User: The target is an AraC-family HTH-type transcriptional activator from Alphaproteobacteria: MKAQHAVEELLLRVERMFMEPYTIVSTDMECKAGSASVSPSFGVVRMCDFIAANFLEEIDAVDIAAAAGLHPKYAMNLFRKSTGMTLIKYVTLLRLSRAQAMLINGNDSVLQVAMDSGFGSVSAFNKAFRQIAGMPPSDFRRDVRTAAR
The starting design is a 92-residue minibinder: PPSAEEILEEVLQAIIRYARALAEGASEEEVARRREELRRVGERHGINPYIIARLITYISIIGEGDPRIRREHFERLLRAIRAVRRAVEAAQ

This is the structural model for those sequences.
Amino acid sequence: MKAQHAVEELLLRVERMFMEPYTIVSTDMECKAGSASVSPSFGVVRMCDFIAANFLEEIDAVDIAAAAGLHPKYAMNLFRKSTGMTLIKYVTLLRLSRAQAMLINGNDSVLQVAMDSGFGSVSAFNKAFRQIAGMPPSDFRRDVRTAAR
Amino acid sequence: PPSAEEILEEVLQAIIRYARALAEGASEEEVARRREELRRVGERHGINPYIIARLITYISIIGEGDPRIRREHFERLLRAIRAVRRAVEAAQ
Repeated sequence: MKAQHAVEELLLRVERMFMEPYTIVSTDMECKAGSASVSPSFGVVRMCDFIAANFLEEIDAVDIAAAAGLHPKYAMNLFRKSTGMTLIKYVTLLRLSRAQAMLINGNDSVLQVAMDSGFGSVSAFNKAFRQIAGMPPSDFRRDVRTAAR
Repeated sequence: PPSAEEILEEVLQAIIRYARALAEGASEEEVARRREELRRVGERHGINPYIIARLITYISIIGEGDPRIRREHFERLLRAIRAVRRAVEAAQ
């Protein structure tokens, strides 16, 4: 269906744009990284790259900051100032996106999905999932599969 | 039955309404209403629910930050939508 292909194309564009939030905020500031120094937007890029590569593992603000060559307090402040969200919120969004894929494409238990998508507990997973998706994970799987029929 | 172009536009409008509510800092109730509207539009037209769910998740980012950051996110979404419309027209 042509409509679905266009919506898929939009998803790819949106995913790219929000996976690199530094480009949304810092481009107006003109962090012309052309200078030899590490600009604030370069630090945010490195943090996003590290998170994208590692969000399924146990990582924290110290790990993320180190990847950008920054002190943790500075990194957290820079990330929030540049993106509007905390490092933890950003990691959580990526983990939830992975969890949604697992719920739809497989039959793993909610417990297994929570653990395999990088959450430390089912309780934390359920809370975050409900906040973002607006429903529990099991309801999400059931509703999406019913709609796809 | 609606054409593929009509379906796409209905989906895009639902996306824009959800994103605008986030960008304007609308109440949680209003945001939830627009999120559900988008979900229903996708279901009605048989759009893969996984694609709709991922869009909902990523677009929720628009609601983060101060009003200036939210507007910037929203403007970028609108540009992505225009690019998709152009790509669809070029393929016809």
Where does it sit?

Reply: Mainly with its helices 3 and 4 along the target's first helix, reaching also to target residues near M85, Q100 and F140. Every structure and binding effect here is computed, not measured.

User: The first mutant has I51V and A87L. Binder I51, in helix 3, touches target Q4, V7, E8 and L11; A87, in helix 4, has no steady partner. Which way does binding move?

Reply: Neither way, by prediction. V51 keeps all but target Q4, and L87 reaches target E9, while binder A83 loses target R13. The smaller side chain at 51 seems tolerated, but neither edit is kept.

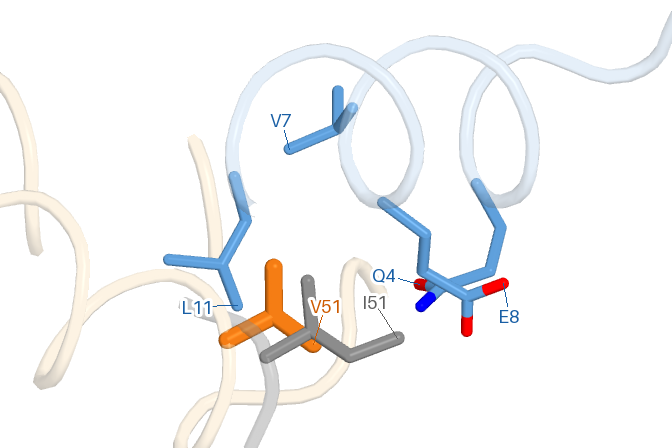
I51V beside target Q4, V7, E8 and L11, with the old side chain gray, the new orange and the target blue. In every panel, a dashed line is a polar contact in that particular model; the discussion ignores those that don't recur across predictions.

User: Next are R54M and H73R. R54, in helix 3, lies against target L11 and forms a salt bridge with E15; H73, in helix 4, touches target F18. Does this retain, exceed or fall short of the starting binding?

Reply: It is predicted to exceed it by far, and becomes the running best. M54 gives up the salt bridge but fits against target L11, S97 and Q100. R73 hydrogen-bonds to the backbone of target P21 and T83 and touches I24, while binder I61 and I62 gain target M17. Flexible, nonpolar methionine may suit its partly buried spot, and arginine has the reach for backbone carbonyls, but the credit cannot be divided.

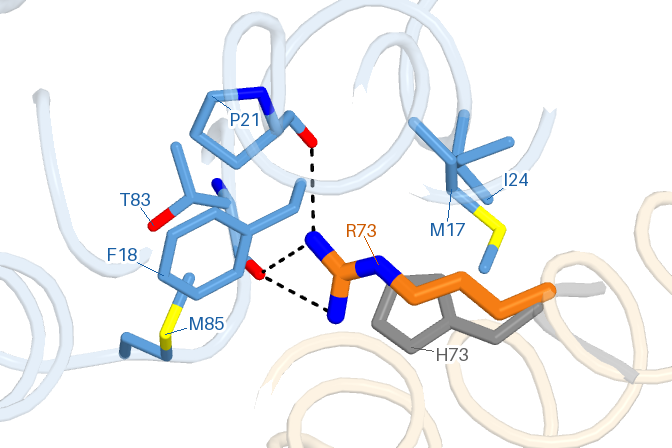
H73R among target M17, F18, P21, I24 and T83.

User: Take R35F with E64D. R35, in helix 2, hydrogen-bonds to target I132's backbone; loop residue E64 touches target M85 and pairs with K89. Is affinity gained or lost?

Reply: Much is lost in the prediction, which finds no reliable placement for the binder. Phenylalanine cannot donate that hydrogen bond, and the shorter aspartate may not reach target K89; either could be responsible.

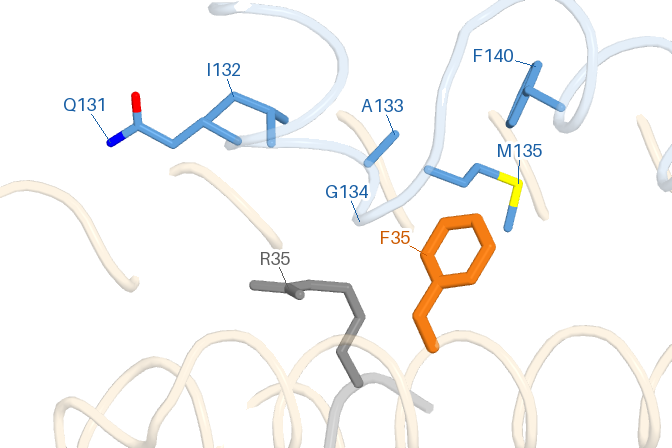
R35F near target I132, A133 and G134.

User: Summarise the effect of Y58R with R73Y. Y58, in helix 3, contacts target L11, V14, E15 and F18, hydrogen-bonding to E15; R73 holds the backbone of target P21 and T83.

Reply: Greatly reduced predicted binding, with no dependable model of the complex. Arginine at 58 might pair with target E15, but it probably covers the nonpolar neighbours less well than a ring. The edit at 73 may contribute too.

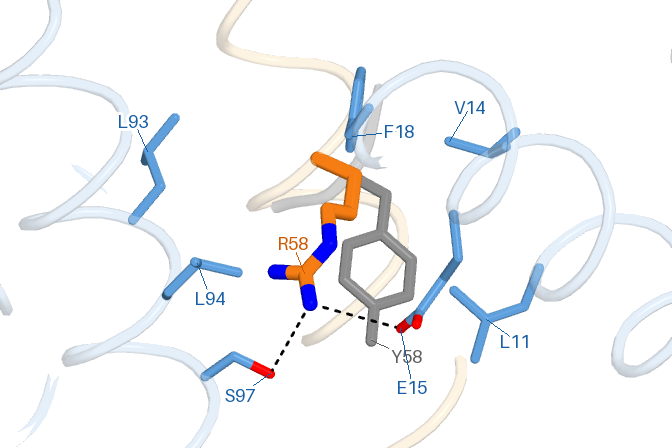
Y58R with target L11, V14, E15 and F18.

User: Could Y58R boost binding alongside I61A instead? I61, also in helix 3, rests on target M17, F18 and M85.

Reply: No, predicted binding drops steeply, and the docking is again uncertain. Both edits remove nonpolar surface facing target F18, which plausibly undermines the interface's core.

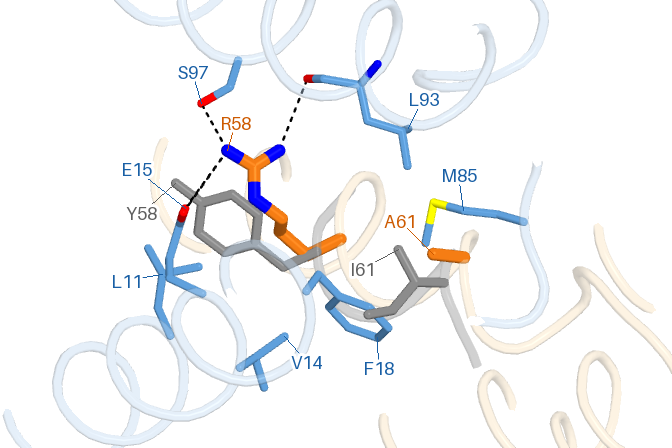
Y58R and I61A near target V14, E15, F18 and M85.

User: Consider R68F with R73Y, both in helix 4. R68 has no lasting contact; R73 bonds to target P21 and T83. True or false: this binds about as well as the running best?

Reply: False; it is modelled as binding far worse. F68 finds target V25, and Y73 keeps I24 and the T83 bond, but the P21 bond goes, and binder I61 and I62 leave target M17. Tyrosine's single hydroxyl may be unable to bridge both backbone sites, though R68F could share the blame.

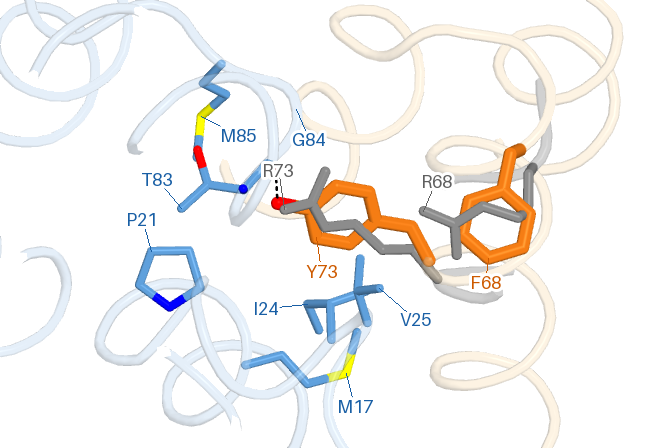
R73Y and R68F near target P21, I24, V25 and T83.

User: And which direction for E64I with R73Y? These replace the partners of target M85 and K89, and of P21, I24 and T83.

Reply: Sharply downward, as computed, with no convincing bound arrangement. Isoleucine cannot form the salt bridge to target K89, but R73Y also fares badly in other pairings, so the cost of E64I is unclear.

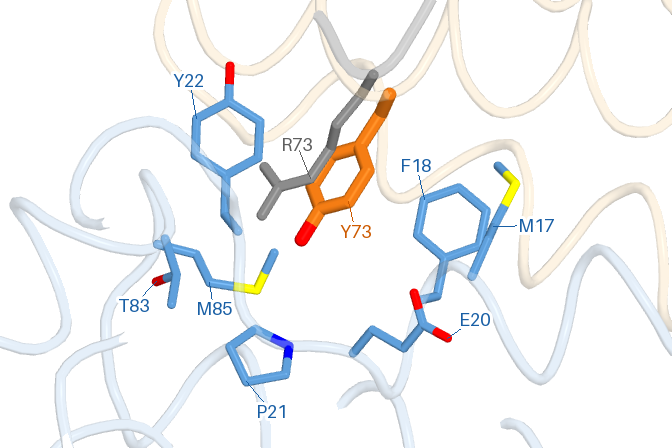
R73Y near target F18, P21 and T83.

User: Now R39L and M54I. R39, in helix 2, bonds to target A133's backbone and touches M135; M54 meets target L11, S97 and Q100. How does this compare with the running best?

Reply: Its predicted binding falls far short. L39 has no steady contact. I54 keeps target L11 and Q100, adding a backbone hydrogen bond to Q100, but loses S97, and binder I61 and I62 come off target M17. The missing arginine bond or isoleucine's stiffer, branched shape could each explain it.

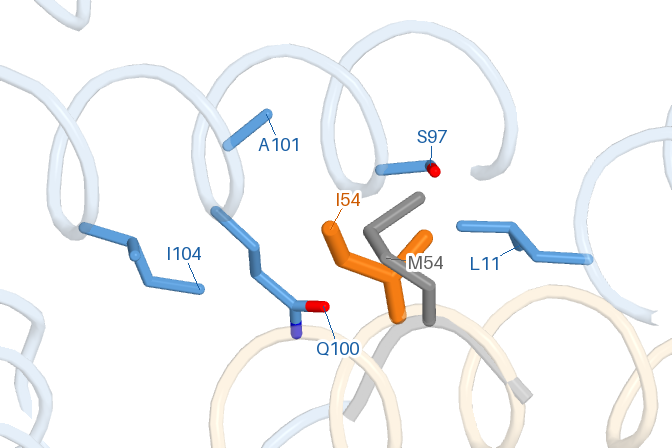
M54I beside target L11, S97 and Q100.

User: Does Y58K with R73Y gain or lose affinity? Y58 covers target L11, V14, E15 and F18, and R73 bridges target P21 and T83.

Reply: It is expected to lose heavily, and no trustworthy complex emerges. Like arginine, lysine probably cannot replace the ring's packing by offering a charge to target E15, although R73Y again clouds the reading.

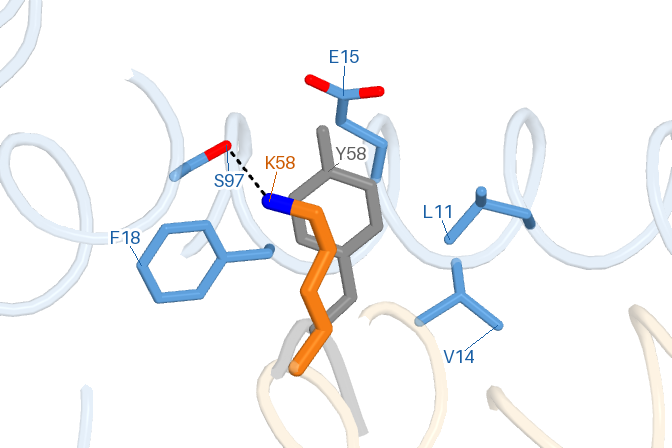
Y58K with target L11, V14, E15 and F18.

User: Summarise I51V with E72R. I51 now touches target Q4, E8 and L11; E72, in helix 4, only grazes target I24 and V25.

Reply: Enhanced predicted binding, making this the running best. V51 exchanges target Q4 for V7, and R72 settles on target I24. Binder I47 also gains target V7, and R35 gains target G134. E72 lies near target D28 in the starting design, so reversing its charge may relieve repulsion. The earlier level result with I51V points toward E72R, without isolating it.

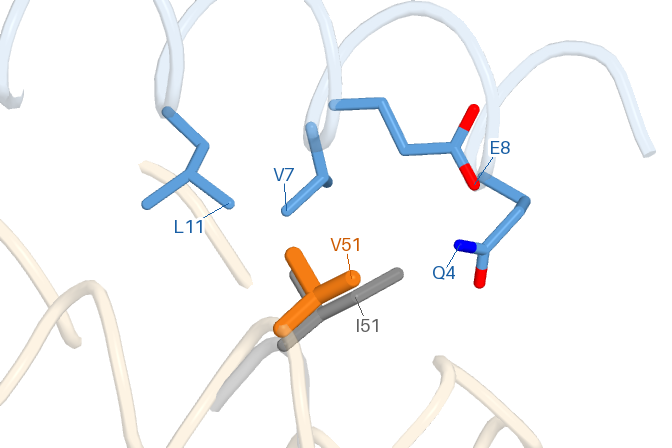
I51V against target Q4, V7, E8 and L11.

User: Could A87L with V88F boost binding? Near the end of helix 4, A87 has no steady partner and V88 just brushes target A6.

Reply: No, predicted binding stays level, so both are dropped. L87 skims target M1, E9 and R13, while F88 and the binder's Q92 reach target M1. Contacts with a probably mobile chain end may be worth little.

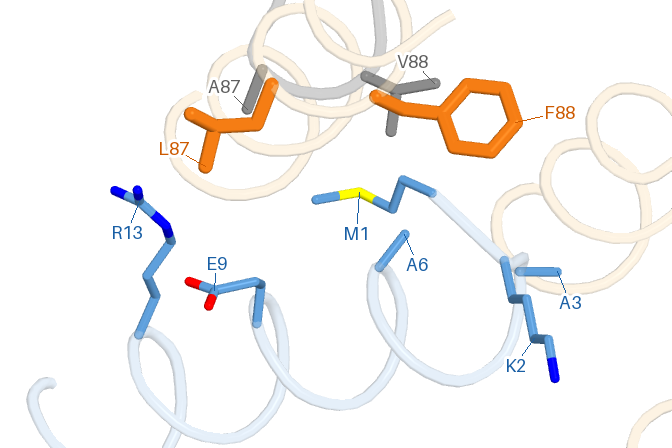
V88F and A87L near target M1, A6, E9 and R13.

User: L55, in helix 3, sits on target L10, L11 and V14, and R72 on target I24. True or false: L55V with R72M matches the running best?

Reply: False; the prediction is far worse. V55 keeps only target L11, and M72 merely grazes target V25. Valine seems too short to span this nonpolar patch, and losing the charge at 72 may add to the damage.

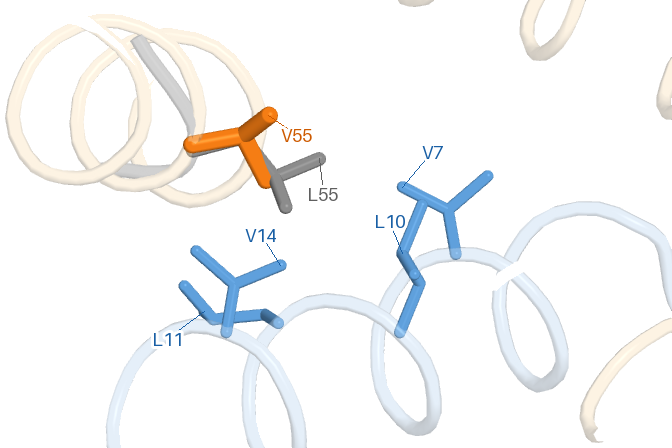
L55V facing target L10, L11 and V14.

User: Which way does binding go with A4S and I47Q? A4, in helix 1, touches target K2; loop residue I47 lies on target A3, Q4 and V7.

Reply: A long way down, by prediction. S4 bonds to target A3's backbone, but Q47 hardly meets its former partners, and neighbouring binder N48 loses its backbone bond to target Q4. A polar amide probably suits the nonpolar A3 and V7 poorly, though the edits are not separated.

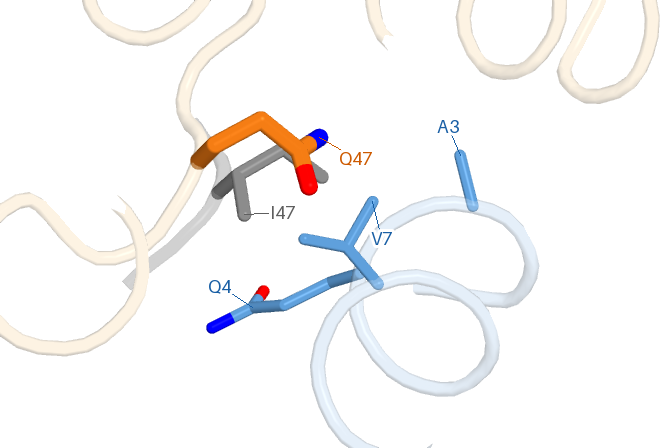
I47Q beside target A3, Q4 and V7.

User: Does L12F with I61L retain, exceed or fall short of the running best? L12, in helix 1, lightly touches target L10; I61 contacts target M17, F18 and M85.

Reply: It falls far short in modelled binding. F12 presses on target L10. L61 keeps target F18 and gains L93 but loses M17 and M85, and binder I59 and I62 leave target V14 and M17, respectively. Isoleucine's branching may matter here, or the added ring may push the helices out of place.

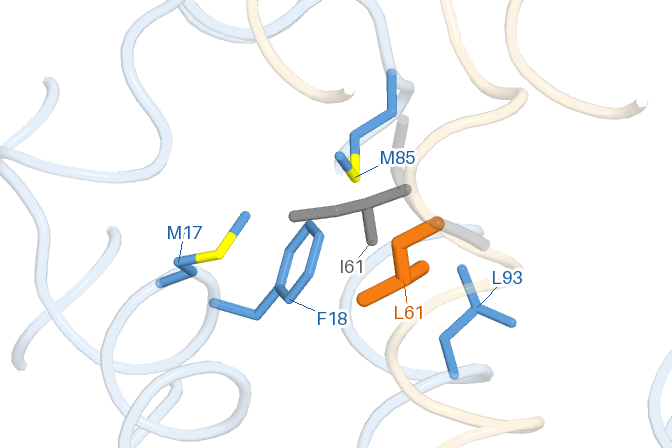
I61L among target M17, F18, M85 and L93.

User: Is affinity gained or lost with L77G and R82V, in helix 4? L77 only skims target L10 and V14, and R82 has no steady contact.

Reply: A large loss is predicted, with the binder's position unresolved. Such sparse contacts do not explain it; glycine may destabilise the helix and leave a gap in the binder's own packing.

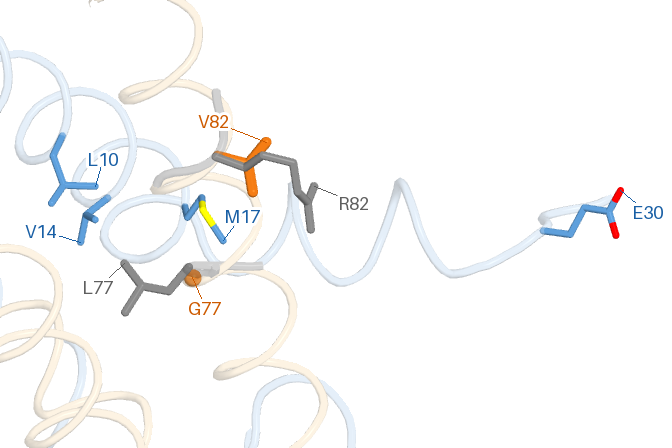
L77G and R82V, with target L10, V14 and M17.

User: Summarise A4S with V88F. A4 touches target K2, and V88 brushes target A6.

Reply: Essentially unaltered predicted binding, so neither is kept. S4 grazes target M1, K2 and A3, and F88 rests on M1. These edge positions seem permissive, which makes I47Q the likelier cause of the earlier drop with A4S.

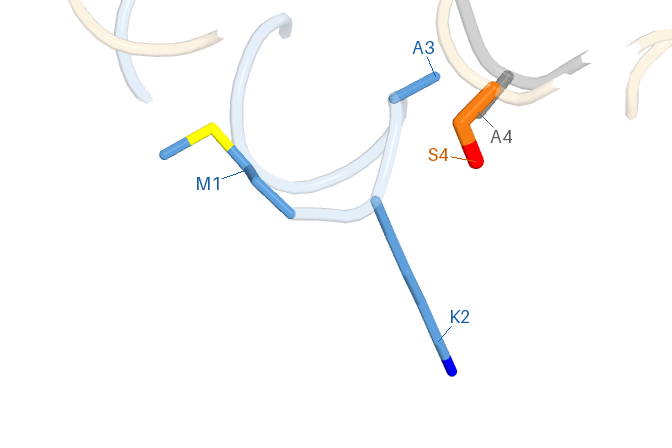
A4S near target M1, K2 and A3.

User: Which design is best overall, and what does this target want?

Reply: The best carries I51V, R54M, E72R and H73R, and is predicted to bind far better than the start, with a confidently modelled interface: PPSAEEILEEVLQAIIRYARALAEGASEEEVARRREELRRVGERHGINPYVIAMLITYISIIGEGDPRIRRRRFERLLRAIRAVRRAVEAAQ

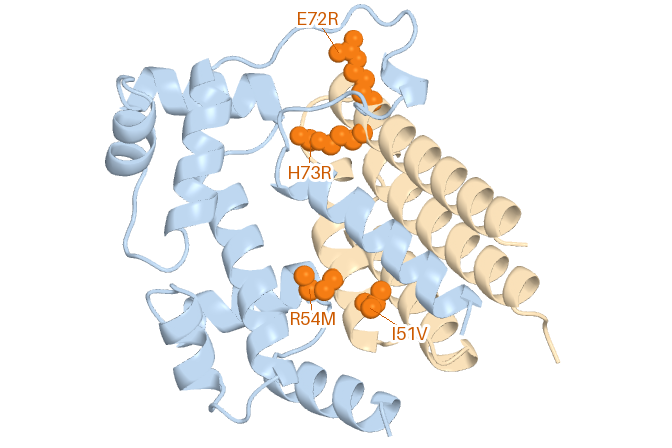
The final complex, target pale blue and binder pale orange, with the changed side chains as orange spheres.

The predictions favor a nonpolar core along the target's first helix: binder I47 and V51 at target V7, M54 and L55 at target L11, Y58 across target V14, E15 and F18, and I61 at target M17 and M85. Around it they favor long charged side chains: binder R35, R39 and R73 bonding to target backbone, R72 at target I24, and E64 paired with target K89.

They argue against shrinking 55 or 61, reshaping 54 or 61, a charge at 58, a polar residue at 47, tyrosine at 73 and glycine at 77, while extra bulk at 87 and 88 brings no evident benefit. Since all edits come in pairs, each single-position preference remains an inference.